# A nanobody against a large polyvalent protein associated domain

The target was a large polyvalent protein associated domain-containing protein, possibly a single domain of it. The surface covered by the nanobody combined an exposed strand edge with hydrophobic side chains from neighbouring helices, bordered by charged residues. Nothing was tested at the bench: all structures and effects on binding were computed.

Target sequence: MKYDARACHFNMDTGCVELRLRDGRKISIDCTGVEDALNVTMAQQTELDYLIYNDPLGYADLILNGDLEEYLKNVAGSHGLED

Starting nanobody: QVQLVESGGGLVQAGGSLRLSCAASGRTSSINAMGWYRQAPGKQRELVAAINSRGVTLYGDFVKGRFTISRGNAKNTVYLQMNSLSVEDTAVYYCAASPNTDNIIDFLNPDAIDYWGQGTQVTVSS

Numbering runs sequentially along each chain and follows no antibody scheme. At the start, Tyr59 in the binder's CDR2 loop and framework Asp61 formed backbone hydrogen bonds with the target strand at Ser28 and Lys26, respectively. Binder Val56 and Leu58 lay on hydrophobic side chains, while CDR3 gathered around target Leu64. Each mutant was compared with its parent, the best design up to that point.

## 1. Leu108Ile

Leu108Ile in CDR3 was predicted to be tolerated, and the parent was kept. Like leucine, its isomer rested against target Ile27 and made a backbone hydrogen bond to target Arg25. Contacts elsewhere with target Val34, Asn65 and Lys2 disappeared without evident cost.

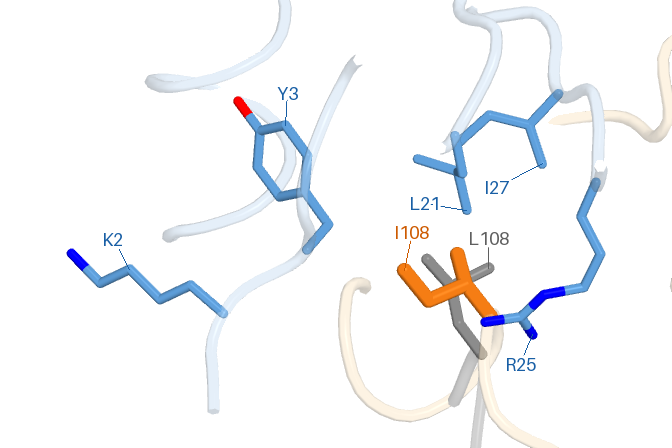
Leu108Ile near target Leu21, Arg25 and Ile27, with the old side chain gray, the new one orange and target residues blue. In every panel, a dashed line is a polar contact in that particular model; the description keeps to bonds found in a majority of the models.

## 2. Asp102Ser/Ile105Thr

The CDR3 mutant Asp102Ser/Ile105Thr ranked level with the parent and was set aside. Aspartate had only grazed target Gly66, and serine found no lasting contact. The smaller threonine still met target Tyr3 and Leu64, but lost isoleucine's contact with target Lys2 and its backbone bond to Leu64. Binder Thr57 gained a backbone bond to target Asp30.

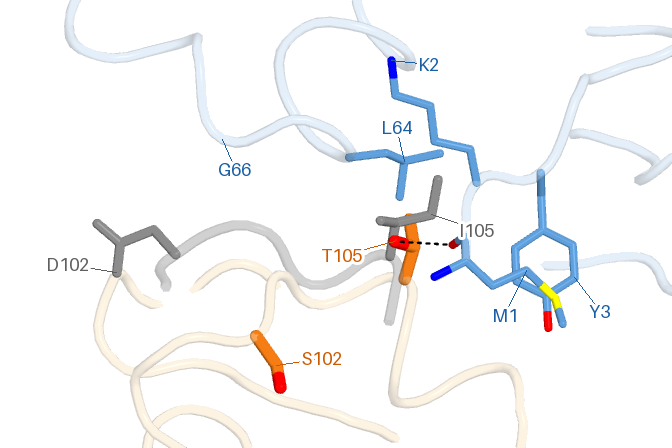
Asp102Ser/Ile105Thr with target Lys2, Tyr3, Leu64 and Gly66.

## 3. Val56Trp

Val56Trp in CDR2 left predicted affinity about the same and was not retained. Valine touched target Val34 and Ile63, and the indole extended this footprint to Leu38, Gly66 and Leu68. The site evidently had room for a ring, although binder Leu58 lost contact with target Leu64, which may have offset the added packing.

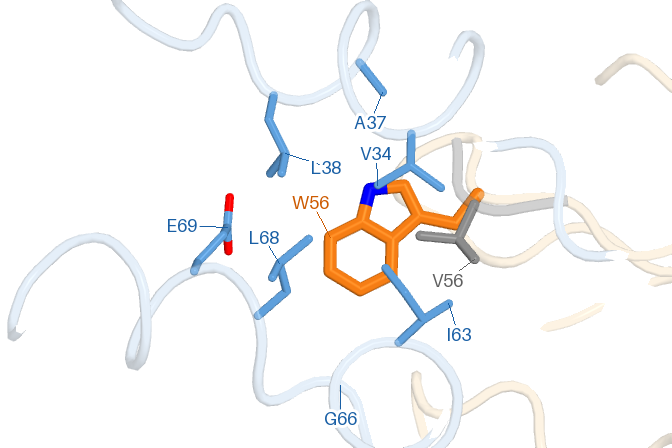
Val56Trp among target Val34, Leu38, Ile63, Gly66 and Leu68.

## 4. Asn103His

Asn103His in CDR3 was neutral in silico, so asparagine stayed. Histidine preserved the contact with target Asn65 and added a hydrogen bond to its backbone. Meanwhile, binder Ile105 and Asp106 both disengaged from target Lys2, suggesting an exchange of interactions with little net value.

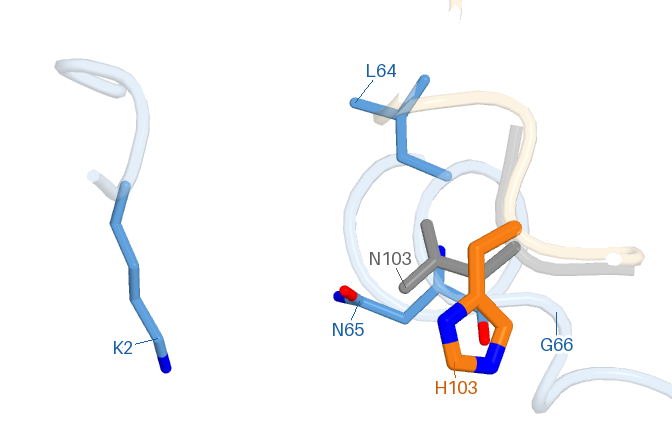
Asn103His beside target Lys2, Leu64 and Asn65.

## 5. Asp102Thr/Ile105Thr

With Asp102Thr/Ile105Thr, the modelled interaction was about as strong as before, and the parent stood. Thr102 skimmed target Gly66 as aspartate had. Thr105 again lay against target Tyr3 and Leu64 without the backbone bond to the latter, so that bond appeared dispensable in this setting.

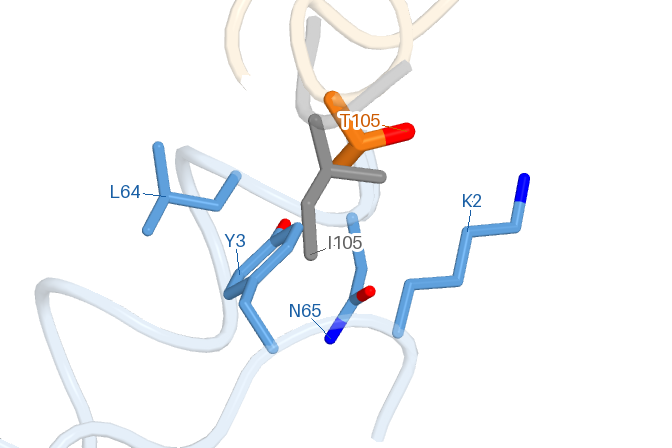
Ile105Thr with target Lys2, Tyr3, Leu64 and Asn65.

## 6. Gly55Leu/Leu58Asn

Gly55Leu/Leu58Asn in CDR2 was predicted to be damaging and was dropped. The mutant could not be placed reliably on the target, leaving only the parent's contacts as a guide. Gly55 had brushed target Gly33 and Ala37, while Leu58 sat against target Ile27, Ile29 and Leu64. A polar amide would suit that hydrophobic cluster poorly, but leucine at 55 might also have crowded the helix.

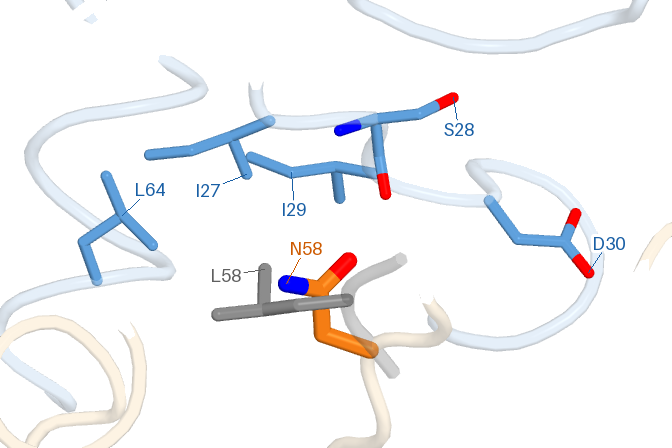
Leu58Asn near target Ile27, Ile29 and Leu64.

## 7. Arg54Lys

Arg54Lys in CDR2 made no appreciable difference to the ranking, and arginine remained. Lysine maintained the salt bridge to target Glu69 and leaned against that residue, giving up arginine's contact with target Leu38. Either cation seemed adequate here.

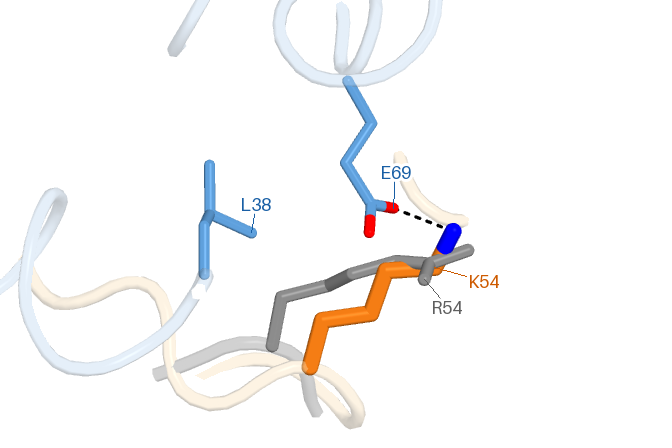
Arg54Lys with target Leu38 and Glu69.

## 8. Thr57Lys

Thr57Lys in CDR2 was expected to enhance affinity, and this mutant became the parent. Threonine had made only glancing contact with target Ser28, Ile29 and Asp30, whereas Lys57 formed a backbone hydrogen bond with Asp30. The salt bridge from binder Asp106 to target Lys2 was lost. The same backbone bond had appeared without benefit in mutants 2, 3 and 5, so it is an incomplete explanation. A positive charge near the aspartate may have helped, though no salt bridge was seen there.

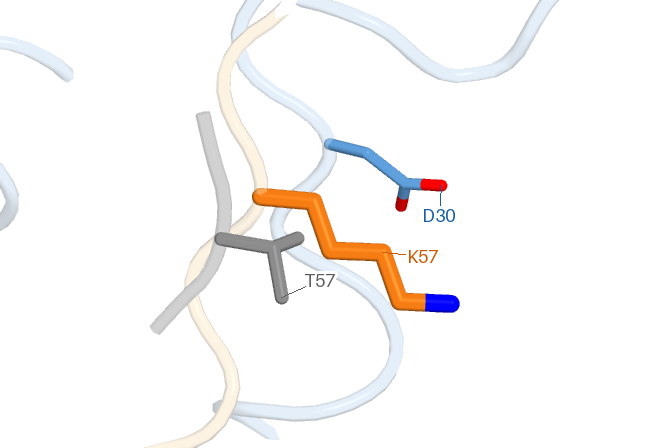
Thr57Lys beside target Asp30.

## 9. Asn103Gln

Asn103Gln ranked alongside the new parent and was not carried forward. The longer amide lay against target Asn65 just as asparagine did. Together with the histidine result, this suggested that the position accepted polar side chains of different shapes.

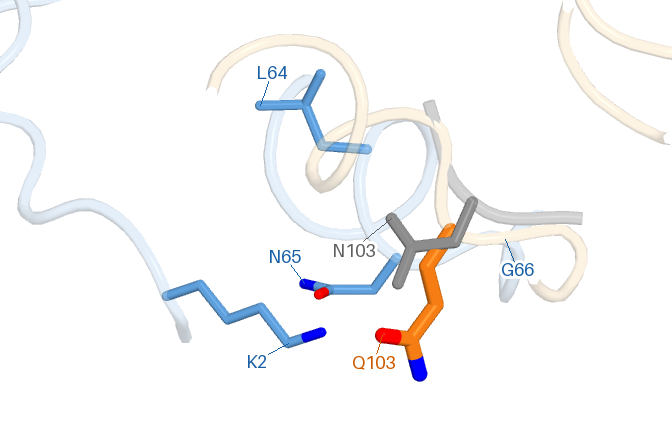
Asn103Gln near target Leu64, Asn65 and Gly66.

## 10. Ile105Leu/Leu108Tyr

Ile105Leu/Leu108Tyr underperformed severely in silico and was rejected. No dependable bound arrangement emerged. In the parent, Ile105 had engaged target Tyr3 and Leu64, and Leu108 had nestled against target Leu21 and Ile27 while bonding to Arg25. Tyrosine may have been too large for the latter site, but its effect could not be separated from the altered branching at 105.

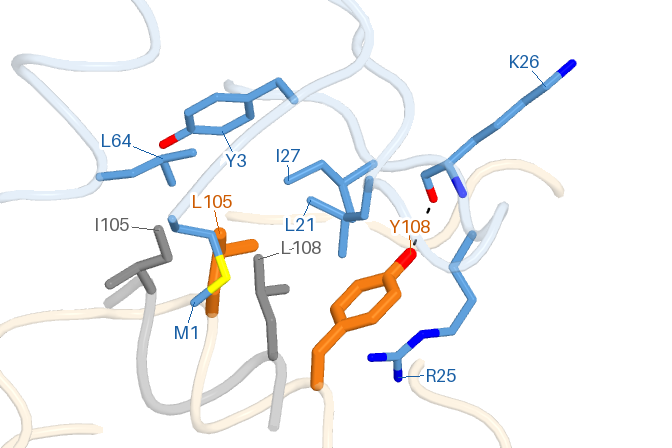
Ile105Leu/Leu108Tyr with target Tyr3, Leu21, Arg25, Ile27 and Leu64.

## 11. Val56Gly/Ile105Arg

Val56Gly/Ile105Arg was predicted to be tolerated but did not replace the parent. Glycine surrendered most of valine's contact with target Val34 and Ile63. Arginine left target Tyr3, kept both the packing and the backbone bond at Leu64, and added a hydrogen bond to Asn65. Its aliphatic stem plausibly stood in for isoleucine, and the new bond may have compensated for the lost packing.

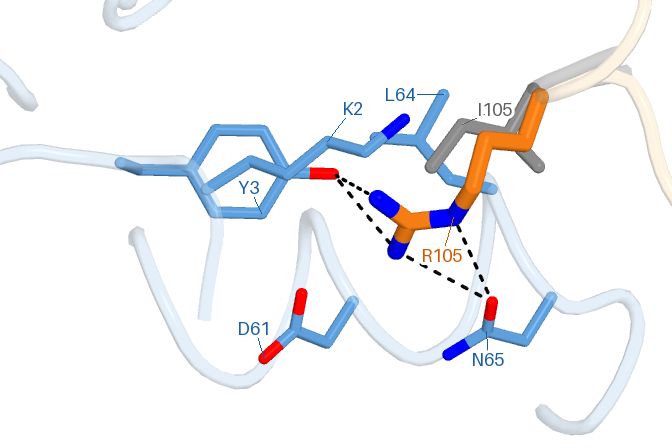
Ile105Arg among target Tyr3, Leu64 and Asn65.

## 12. Asp102Arg

The charge reversal Asp102Arg left the ranking essentially unchanged, and the parent was kept. Aspartate's faint contact with target Gly66 vanished, and arginine found no stable partner, consistent with a position at the margin of the interface.

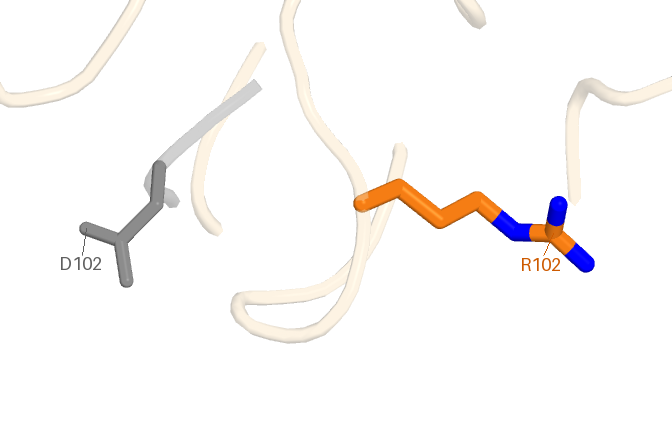
Asp102Arg with the old binder superimposed on the new pose and no target residue near enough to draw.

## 13. Val56Phe/Asn109Tyr

The modelled interaction got stronger with Val56Phe/Asn109Tyr, and both mutations passed into the parent. Phenylalanine retained valine's contacts with target Val34 and Ile63 and also reached Ala37, Leu38 and Leu68. In CDR3, Asn109 had grazed target Met1, and tyrosine only skirted target Lys2, Tyr3 and Arg25. Binder Arg54 settled against target Glu69, while binder Asp61 approached the like-charged target Glu18.

Fuller coverage of the helical patch is a plausible cause. However, tryptophan had also broadened that contact without benefit, and neither mutation was added alone.

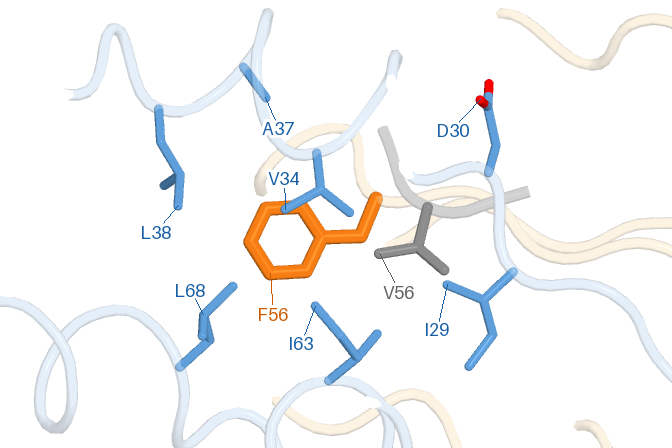
Val56Phe among target Val34, Ala37, Leu38, Ile63 and Leu68.

## 14. Tyr109Asp

Tyr109Asp was expected to have little effect on affinity, and tyrosine stayed. Aspartate lost the light contacts with target Lys2, Tyr3 and Arg25, while binder Leu108 gained one with target Leu64. Tolerance of so different a residue pointed to Phe56 as the likelier source of the preceding gain.

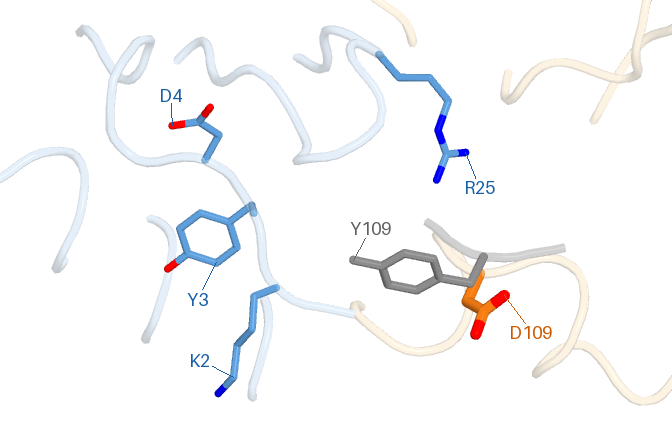
Tyr109Asp near target Lys2, Tyr3, Asp4 and Arg25.

## 15. Ile105Tyr/Leu108Ile

Ile105Tyr/Leu108Ile ranked worse and was discarded. Tyr105 still touched target Tyr3 and Leu64, but lost the Lys2 contact and the backbone bond to Leu64. Ile108 reproduced leucine's contacts with target Arg25 and Ile27 and had been tolerated in an earlier parent, so suspicion fell on tyrosine. Since threonine had shed the same bond harmlessly, the ring's bulk was the more plausible problem.

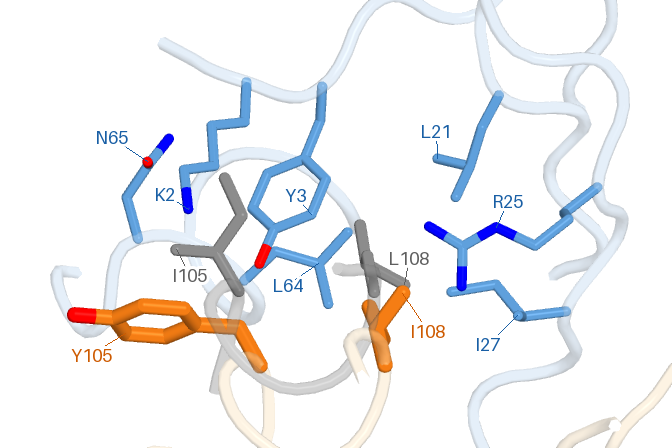
Ile105Tyr/Leu108Ile with target Lys2, Tyr3, Arg25, Ile27 and Leu64.

## 16. Asp102His/Leu108Lys

Asp102His/Leu108Lys was expected to reduce affinity sharply and was not kept. Its position on the target was too uncertain to assign contacts. Asp102 had hardly met target Gly66 and had accepted varied replacements, whereas Leu108 had covered target Ile27. The likelier cause was therefore lysine, whose charge would be costly to bury against hydrophobic surface.

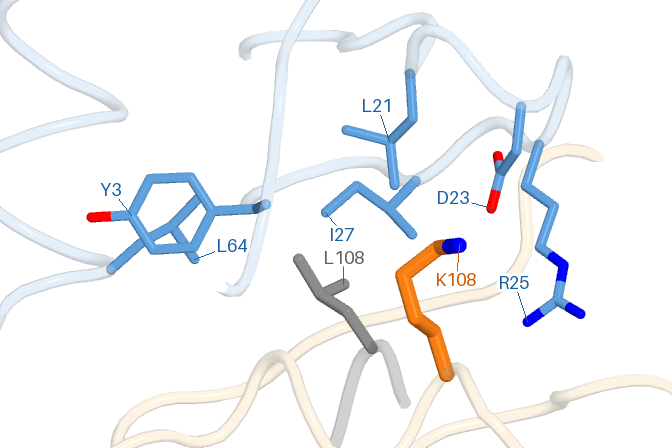
Leu108Lys near target Leu21, Arg25, Ile27 and Leu64.

## 17. Tyr59Glu

Tyr59Glu in CDR2 weakened the modelled interaction, so tyrosine was retained. The backbone bond to target Ser28 survived, and binder Leu58 and Leu108 even gained contacts, leaving the decline unexplained by the contact pattern. Repulsion from nearby target Asp30 or loss of the aromatic ring may have contributed.

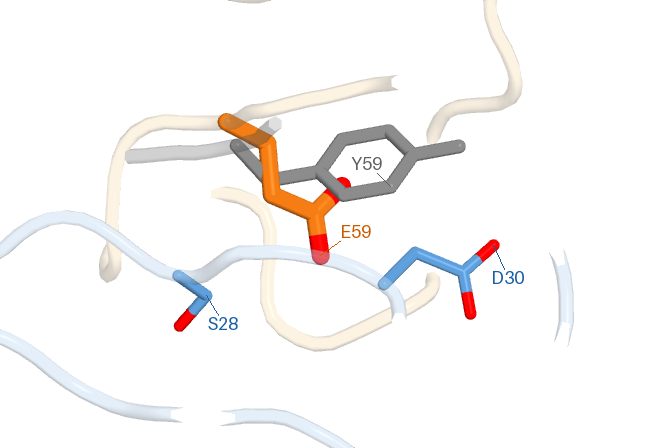
Tyr59Glu beside target Ser28 and Asp30.

## 18. Asp102Arg

Asp102Arg, now made alongside Phe56 and Tyr109, outperformed the parent in silico and was adopted. Arginine again gave up the slight touch on target Gly66 without finding a lasting partner. Binder Asn103 gained a hydrogen bond to the backbone of target Asn65, while binder Phe56 left target Ile63 and Leu68, and binder Ile104 lost its backbone bond to target Leu64. These shifts offer no clear explanation. Given the neutral result in mutant 12, any effect of charge or loop shape apparently depended on the background.

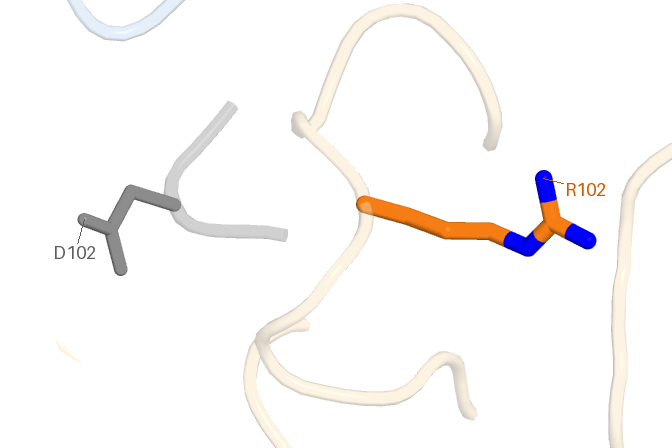
Asp102Arg with the old binder overlaid on the new pose and no target residue within drawing range.

## 19. Ile104Val/Ile105Trp

Ile104Val/Ile105Trp in CDR3 was predicted to be damaging, and the parent stood. Shortening residue 104 removed its contact with target Leu64. Trp105 abandoned target Tyr3 and lay against Ile63 and Leu64, hydrogen bonding to their backbones, while binder Asn103 lost its bond to target Asn65. Lost packing at 104, a loop displaced by the indole, or both could have outweighed the new bonds.

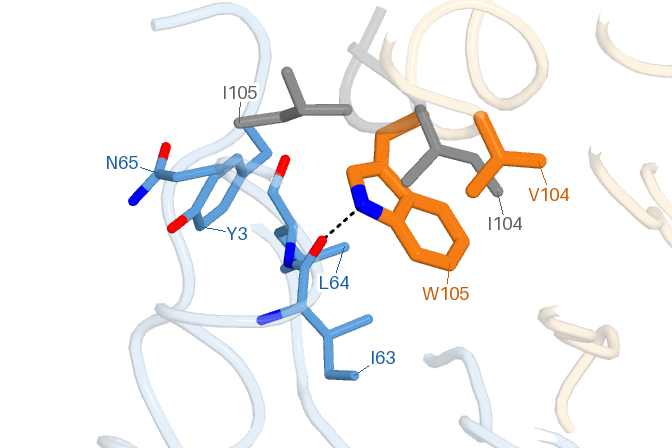
Ile104Val/Ile105Trp with target Tyr3, Ile63, Leu64 and Asn65.

## The final design and the target's preferences

The best design was mutant 18, which carried Val56Phe/Thr57Lys/Asp102Arg/Asn109Tyr. It ranked far better than the start, and its interface was predicted with confidence.

Final nanobody: QVQLVESGGGLVQAGGSLRLSCAASGRTSSINAMGWYRQAPGKQRELVAAINSRGFKLYGDFVKGRFTISRGNAKNTVYLQMNSLSVEDTAVYYCAASPNTRNIIDFLYPDAIDYWGQGTQVTVSS

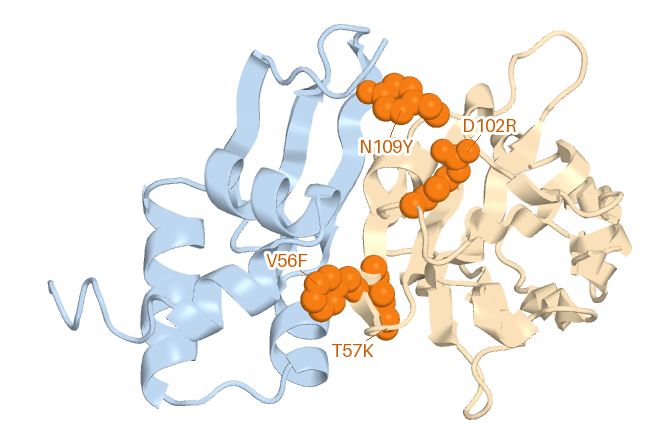
The final complex, with the target pale blue, the binder pale orange and the side chains changed from the start as orange spheres.

The predictions favored a binder that followed the target's strand edge, with Lys57, Tyr59 and Asp61 bonding backbone to backbone with target Asp30, Ser28 and Lys26, respectively. Side chains mattered even there: lysine was preferred to threonine at 57, and tyrosine to glutamate at 59. Hydrophobic residues covered the adjoining surface, with binder Phe56 on target Val34, Ala37 and Leu38, and aliphatic residues at binder positions 58, 104, 105 and 108 around target Leu64. Phenylalanine appeared the best choice tried at 56, while 105 also accepted threonine or arginine in double mutants.

At the rim, arginine or lysine at 54 suited target Glu69, a polar residue at 103 suited target Asn65, and binder Asp106 made an apparently dispensable salt bridge to target Lys2. Position 109 was permissive, and arginine at 102 helped only in the later background. The predictions argued against glutamate at 59 and, less certainly because the mutations came in pairs, against bulk at 55 combined with polarity at 58, a shorter side chain at 104, large aromatics at 105, and tyrosine or lysine at 108.